# Tuning a minibinder against a MarR-family regulator

The target is a MarR-family DNA-binding transcriptional regulator from the Terrabacteria group: MEQQNDSARTEQYNAPTAGLRYPVSFSIFALARSHRALAGQMLRDIGLFPGQEIMLLQLWDNDGQSQQSLGRTIGVDHSTVAKSVKRLEESGLVTRTRSPEDGRVTLVWLTEAGRNLEAKVNIIWKELEQITVNGLTESERKQIESLAYRISSSIDSVNKEN

The starting binder has 80 residues: MNEEDREDFQEYLEEAAEKVAEFIKKMGLELDDSDILMIAYNAVDDFVYKNAGLPIDQEEMDEKAEELKELIKKKLKELQ

Folding the sequences together gives this model.
Amino acid sequence: MEQQNDSARTEQYNAPTAGLRYPVSFSIFALARSHRALAGQMLRDIGLFPGQEIMLLQLWDNDGQSQQSLGRTIGVDHSTVAKSVKRLEESGLVTRTRSPEDGRVTLVWLTEAGRNLEAKVNIIWKELEQITVNGLTESERKQIESLAYRISSSIDSVNKEN
Amino acid sequence: MNEEDREDFQEYLEEAAEKVAEFIKKMGLELDDSDILMIAYNAVDDFVYKNAGLPIDQEEMDEKAEELKELIKKKLKELQ
């Protein structure tokens, strides 16, 4: 295929074909990947492996919740969340106890180290926010917020109808 | 990562490759290597973040995404 046949060629199939045909969807993929990769590196610099900040966020909001509740919020099964909580415990960020009301229920509690990470993670999110919007005008920042909300709401409406 | 985690990850990659390849064929999508790699990164990220705390760095994640890309391409050939 050739660029010299020009306007009819319109980037349909000579370069990343799905990326050219569905440029908004693939832009969303690329944006999300770039943002997550930077966030992951910054969090790794304070000793957090991927996904641990998400679990800690739940615990900072609701310390002592069940391991099962964490799994539901994150969208993973029981064995998966149990392994993840174990890794947090091995890192000294949480402890586990059995519920006095139901011995089958495991409760997850932040340690002092786990609580102390909240301030560091908040600093990282502020820094990430600044880097993310650094090349945008104030108007463009508001537009990306608005467009992202409109797009997600539209998609959620379709998923709800199915 | 310990041996169990590596085995779980490999099993996920094989399953993801099958599902992605079947979806590509069902939908009649035309994808080049760059498109497939982007999809592979998304799948690798999903596994890693849902299995929170895997001791994996970005270099390892890149390697897994390239591996998944090649698995998807292999499964696509098998479906022809």
């Amino acid at each position: 295929m050739e660029q010299q046949n020009d306007s009819a060629r319109t980037e349909q199939y000579n370069a990343p074909t799905a990326g050219l045909r569905y440029p908004v969807s693939f832009s969303i993929f690329a944006l999300a990947r770039s943002h997550r990769a930077l966030a992951g590196q910054m969090l790794r610099d304070i000793g957090l492996f991927p996904g641990q900040e998400i679990m800690l966020l739940q615990l900072w909001d609701n310390d002592g919740q069940s391991q099962q509740s964490l799994g539901r919020t994150i969208g993973v099964d029981h064995s998966t969340v149990a392994k993840s909580v174990k890794r947090l415990e091995e890192s000294g960020l949480v402890t586990r106890t059995r519920s006095p009301e139901d011995g089958r229920v495991t409760l997850v509690w932040l340690t002092e180290a786990g609580r102390n990470l909240e301030a560091k993670v908040n600093i990282i999110w502020k820094e990430l926010e600044q880097i993310t919007v650094n090349g945008l005008t104030e108007s463009e920042r508001k537009q990306i917020e608005s467009l992202a909300y409109r797009i997600s709401s539209s998609i959620d409406s379709v998923n709800k109808e199915n | 990562m310990n041996e169990e985690d590596r085995e779980d990850f490999q099993e996920y990659l094989e399953e993801a490759a099958e599902k992605v390849a079947e979806f590509i064929k069902k939908m009649g999508l035309e994808l080049d290597d760059s498109d497939i790699l982007m999809i592979a990164y998304n799948a690798v990220d999903d596994f890693v973040y849902k299995n929170a705390g895997l001791p994996i760095d970005q270099e390892e994640m890149d390697e897994k995404a390239e591996e998944l890309k090649e698995l998807i391409k292999k499964k696509l050939k098998e479906l022809q």

The binder's second helix lies across the target's Phe26, Phe29, Arg33 and Arg36. The loop before that helix meets the target's Ala18, and the loop after it runs past Pro50 toward Ser84 and Arg87. Acidic residues on the binder's first helix pair with the target's Lys83 and Arg87.

All structures and affinity changes here are predictions, with no experiment behind them. Each mutant is compared with the template, meaning the best design so far, and mutations are always in the binder.

## The Ala18 loop and the Phe26 patch

The first mutant has histidine in place of Glu30, lysine in place of Asp35 and alanine in place of Gly53. Predicted affinity falls sharply. His30 and Lys35 lose hydrogen bonds to the target's Ala18–Gly19 backbone; lysine cannot accept them as aspartate can. Ala53 keeps its backbone bond to the target's Pro50 but now presses on Gln52 and Arg87. Any of these could contribute.

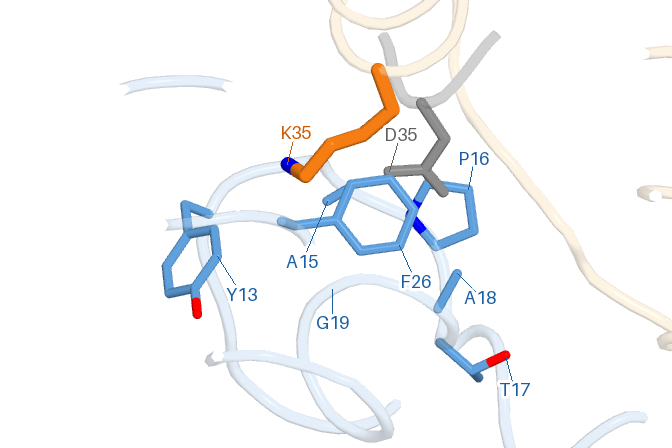
Lysine in place of Asp35 near the target's Ala18, Gly19 and Phe26, with the old side chain gray, the new one orange and target residues blue. Here and below, any dashes link polar atoms that lie close in one sampled model; the description keeps to bonds found in a majority of the models.

Arginine in place of Glu30, phenylalanine in place of Leu54 and valine in place of Ile56 are together expected to reduce affinity. Arg30 keeps the backbone bond to the target's Ala18 and adds contact with Ala15. However, Phe54 only grazes the target's Arg87, and Val56 gives up the Arg44 hydrogen bond and most Pro50 packing, suggesting a looser loop.

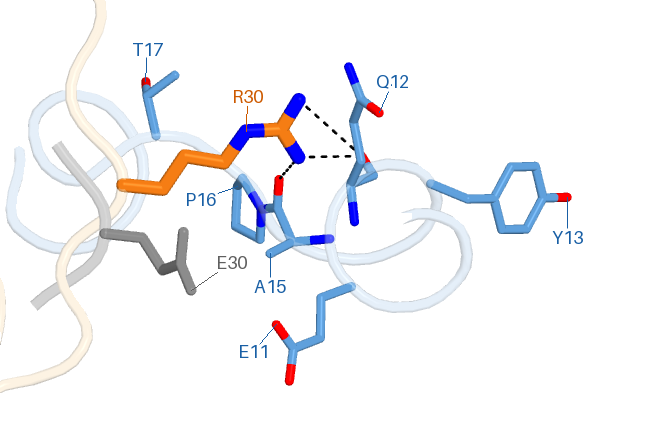
Arginine in place of Glu30, beside the target's Ala15, Pro16 and Thr17.

With asparagine in place of Asp32, predicted affinity holds steady. Either residue just brushes the target's Thr17, so this charge seems unimportant, although nearby contacts with the target's Ala18, Gly19 and Phe26 slip.

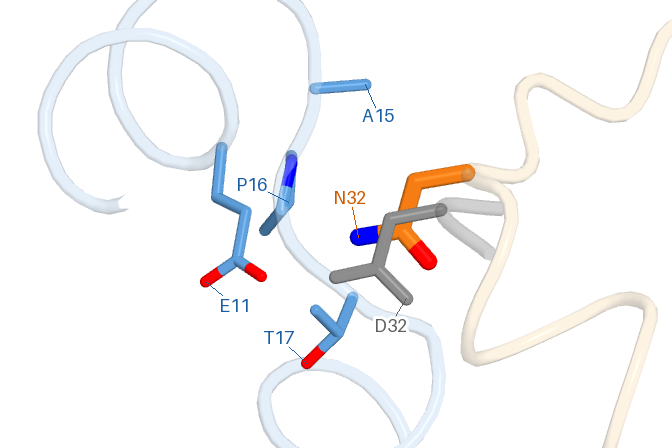
Asparagine in place of Asp32, near the target's Ala15 and Thr17.

Phenylalanine in place of Ser34 is also expected to make little difference. Neither side chain finds a lasting partner. The binder's Glu30 trades its backbone bond with the target's Ala18 for a salt bridge to Arg21.

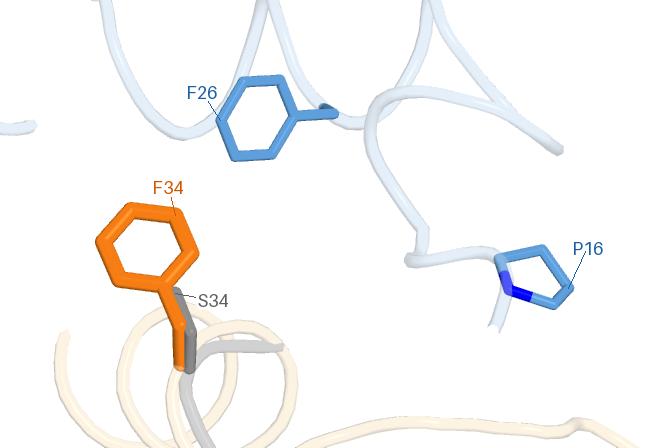
Phenylalanine in place of Ser34, with the target's Pro16 and Phe26.

Combining tryptophan in place of Asp35, glutamine in place of Asp45 and tyrosine in place of Asn51 gives no clear predicted change. Trp35 exchanges backbone hydrogen bonds for packing on the target's Tyr22, Ser25, Phe26 and Phe29. Gln45 stays against the target's Arg36, and Tyr51 adds bonds to Lys83 and Ser84. These new contacts may merely offset those lost around the target's Ala18.

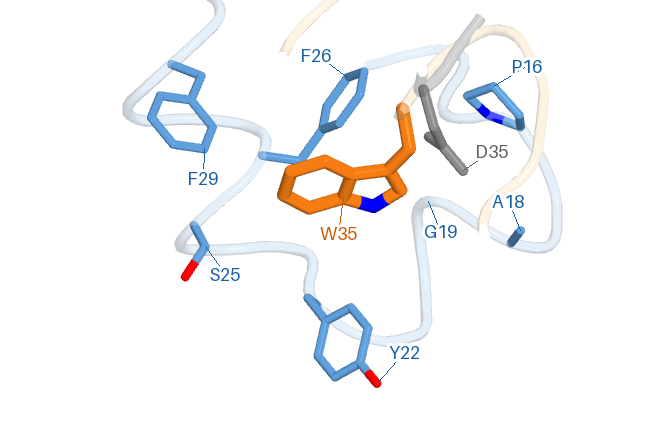
Tryptophan in place of Asp35, among the target's Tyr22, Ser25, Phe26 and Phe29.

Phenylalanine in place of Leu29 leaves predicted affinity about level. The leucine only skims the target's Tyr22, and the larger ring makes no stable contact.

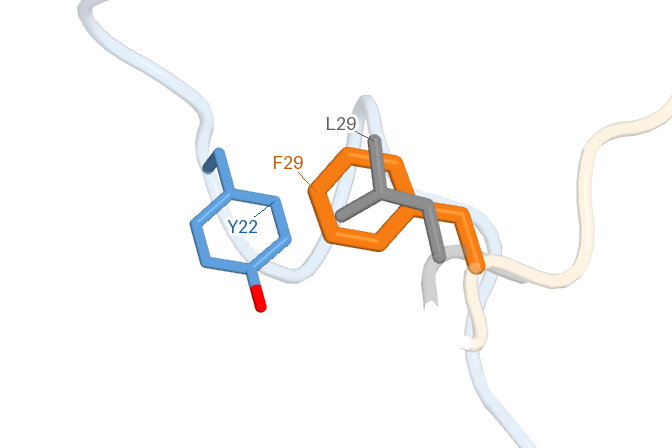
Phenylalanine in place of Leu29, with the target's Tyr22.

## From Arg36 to the Pro50 region

Alanine in place of Leu29, glutamate in place of Asp45 and glutamate in place of Pro55 are expected neither to help nor to hurt. Ala29 still skims the target's Tyr22, Glu45 eases away from Arg36, and Glu55 rests on Phe49 as proline does. These positions appear tolerant.

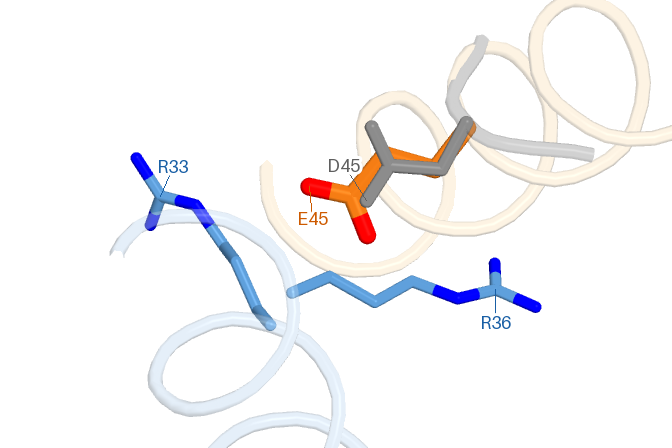
Glutamate in place of Asp45, near the target's Arg33 and Arg36.

Methionine in place of Tyr41, glycine in place of Asn51 and threonine in place of Ala52 bring a large predicted loss. Met41 still lies on the target's Arg33, and Gly51 moves its backbone bond from the target's Arg87 to Ser84. Thr52 loses alanine's packing on the target's Gly51 and Met55, plus its Ser84 bond. A branched side chain may fit poorly here, or the added glycine may slacken the loop.

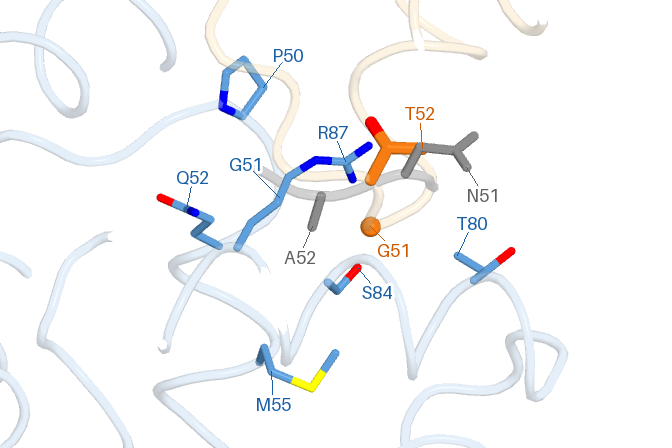
Threonine in place of Ala52 and glycine in place of Asn51, near the target's Met55, Ser84 and Arg87.

With aspartate in place of Lys50, expected affinity hardly moves. Both touch the target's Val76, a nonpolar partner that presumably has little preference between the charges.

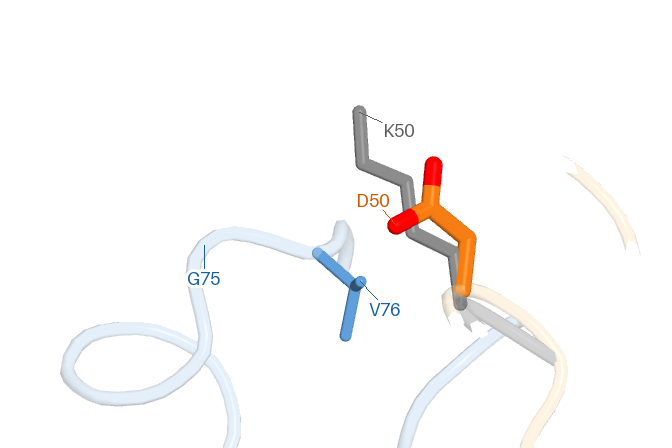
Aspartate in place of Lys50, beside the target's Gly75 and Val76.

Methionine in place of Val48 is predicted to be neutral. It covers the target's Pro50 as valine does, while the binder's Ile56 loses its own contact with that proline.

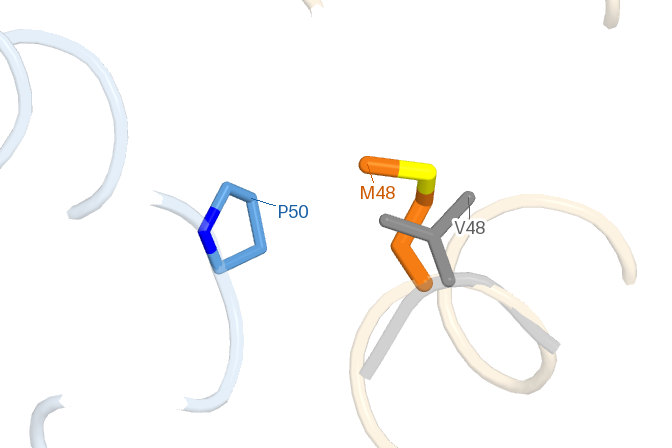
Methionine in place of Val48, against the target's Pro50.

Glutamine in place of Tyr41, tryptophan in place of Tyr49 and methionine in place of Ile56 are expected to enhance affinity. Gln41 adds a hydrogen bond to its packing on the target's Arg33. Trp49 keeps the target's Arg36 and Pro50, leaves Gly51, and reaches Ala39, Gly40 and Leu43. Met56 retains the backbone bond to the target's Arg44 but not the Pro50 packing. The larger ring plausibly fills a nonpolar hollow better, though no mutant isolates it. All three mutations enter the template.

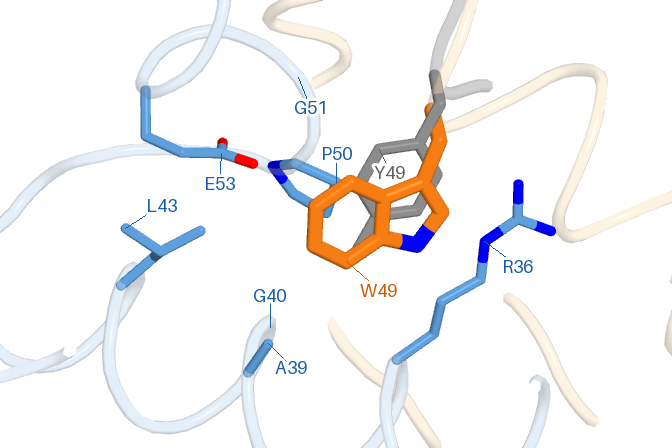
Tryptophan in place of Tyr49, among the target's Arg36, Ala39, Gly40, Leu43 and Pro50.

## Both ends of the binder's second helix

Predicted affinity falls with phenylalanine in place of Ser34, tryptophan in place of Val48 and methionine in place of Leu54. Phe34 now packs on the target's Ala18 and Trp48 stays on Pro50, but Met54 largely lets go of Arg87. Since Phe34 alone is neutral on the earlier template, weaker packing at 54 or excess bulk at 48 seems the likelier cause.

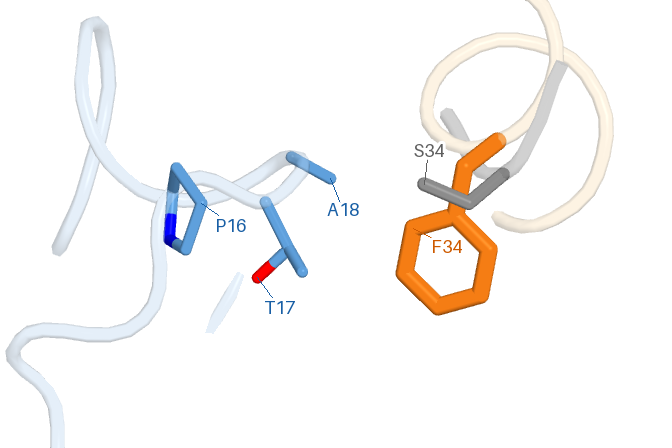
Phenylalanine in place of Ser34, near the target's Pro16, Thr17 and Ala18.

Tyrosine in place of Glu30, serine in place of Gly53 and threonine in place of Leu54 are expected to hurt badly. Tyr30 swaps this template's salt bridge with the target's Arg21 for contacts with Tyr13, Thr17 and Ala18. Ser53 loses the backbone bond to the target's Pro50 and touches Lys83 instead, while Thr54 disengages. The binder's Asn51 and Ala52 also lose bonds, suggesting the whole loop is displaced.

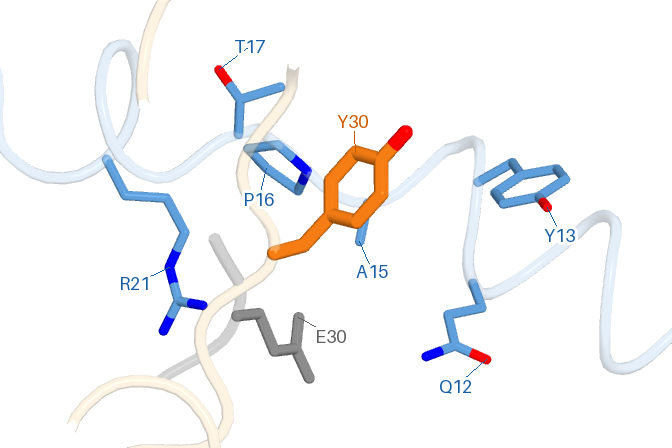
Tyrosine in place of Glu30, with the target's Tyr13, Thr17 and Arg21.

Glutamate in place of Asp32, glutamine in place of Asp45 and isoleucine in place of Val48 yield neither a predicted gain nor a loss. Position 32 stays off the target, and Ile48 preserves the packing on the target's Pro50. Gln45 keeps the target's Arg36 and adds contact with Arg33, including a bond to its backbone, without evident benefit.

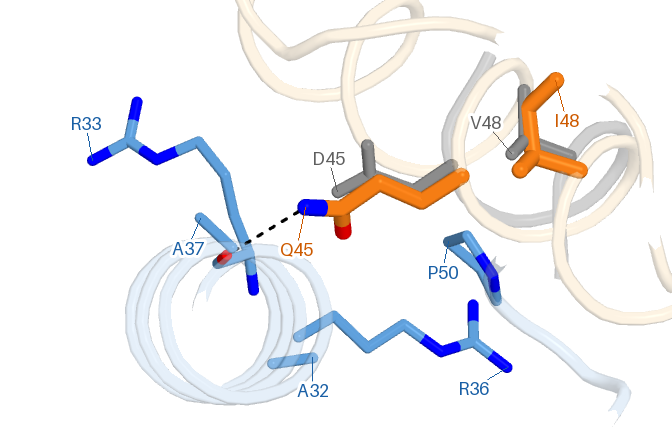
Glutamine in place of Asp45 and isoleucine in place of Val48, with the target's Arg33, Arg36 and Pro50.

## The Phe29 face and the flanking loops

With leucine in place of Met38, predicted affinity rises. Both pack on the target's Phe26, Phe29 and Ala30, so the partners alone do not explain it. The less flexible leucine may seat the helix better, since the binder's Glu30 and Leu31 regain the target's Ala18 and Asp32 settles on Thr17. Leu38 joins the template.

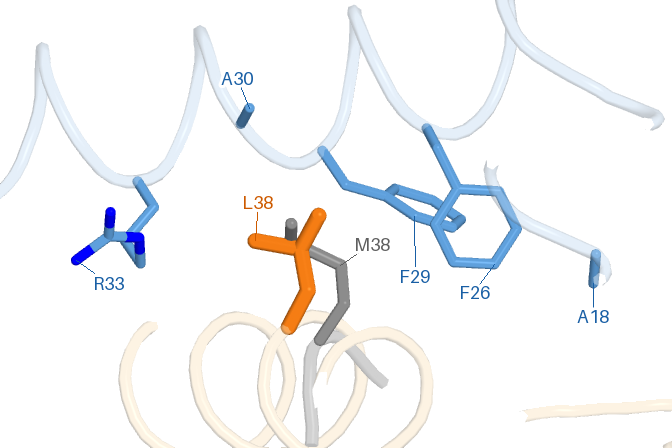
Leucine in place of Met38, against the target's Phe26, Phe29 and Ala30.

Threonine in place of Asp57 has no appreciable predicted effect. Both sit at the fringe of the target's Arg44, apparently too loosely for charge to matter.

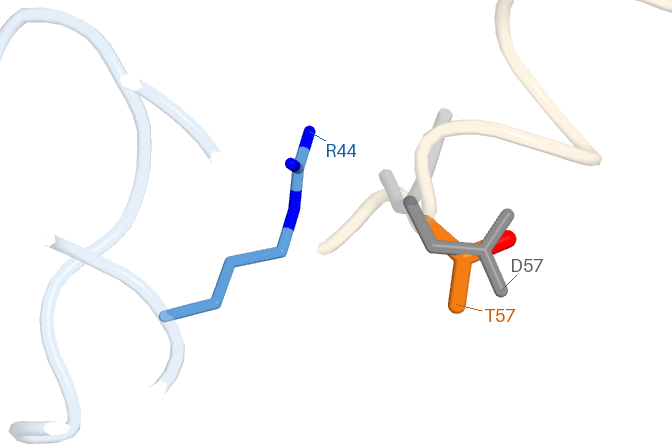
Threonine in place of Asp57, near the target's Arg44.

Expected affinity is essentially unchanged by aspartate in place of Glu30. The bond to the target's Ala18 uses the backbone and survives the shortening, though the binder's Asp46 loses a salt bridge to the target's Arg36.

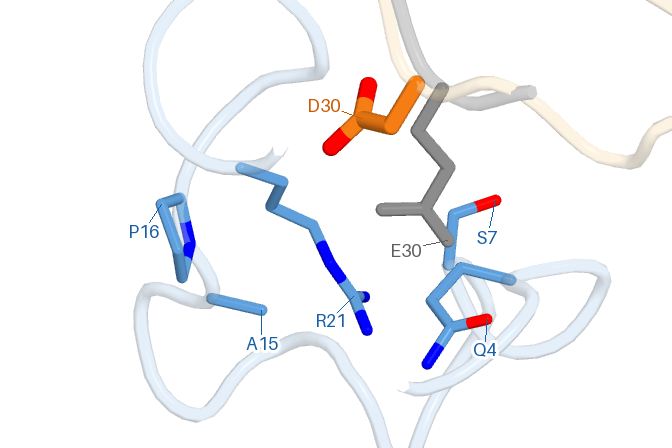
Aspartate in place of Glu30, with the target's Ala15, Pro16 and Arg21.

Glutamine in place of Glu30, histidine in place of Asn42 and glutamine in place of Gly53 are expected to reduce affinity greatly. Gln30 keeps its bond to the target's Ala18. His42 holds the target's Phe29 and adds Ala32, but loses the Arg36 hydrogen bond. Gln53 gives up the target's Pro50 for Gly51, Ser84 and Arg87, while the binder's Asn51 loses its Arg87 bond. The loop may need glycine's small size or backbone freedom, although position 53 is never changed alone.

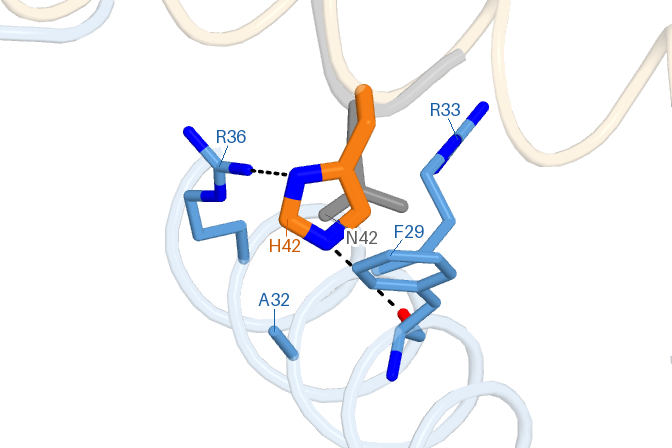
Histidine in place of Asn42, near the target's Phe29, Ala32 and Arg36.

## The whole interface

The best design carries Leu38, Gln41, Trp49 and Met56, a large predicted gain over the start: MNEEDREDFQEYLEEAAEKVAEFIKKMGLELDDSDILLIAQNAVDDFVWKNAGLPMDQEEMDEKAEELKELIKKKLKELQ

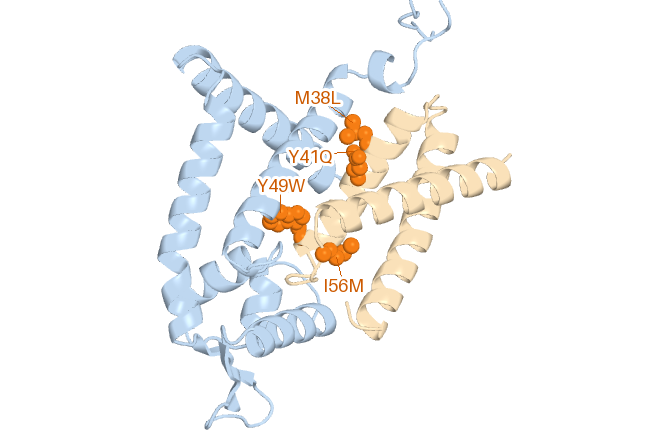
The final complex, with the target pale blue, the binder pale orange and the side chains that differ from the start as orange spheres.

The predictions favor nonpolar packing along the binder's second helix: leucine at 38 on the target's Phe26 and Phe29, and tryptophan at 49 between Leu43 and Pro50. Polar side chains at 41, 42, 45 and 46 complement the target's Arg33 and Arg36, as the first helix's acids do Lys83 and Arg87. Support for Gln41, Trp49 and Met56 is joint, and only Leu38 shows a predicted gain by itself. A medium-sized hydrophobic residue suits position 48.

In the following loop, the predictions favor keeping Ala52, Gly53 and Leu54, along with backbone bonds to the target's Arg44, Pro50, Ser84 and Arg87. Every mutant altering one of those three binder residues shows a predicted loss, though always with other mutations present. Side chains larger than alanine at 52, and any side chain at 53, are best avoided. Binder positions 29, 32, 34, 50, 55 and 57 look permissive, with no predicted gain from the replacements tried.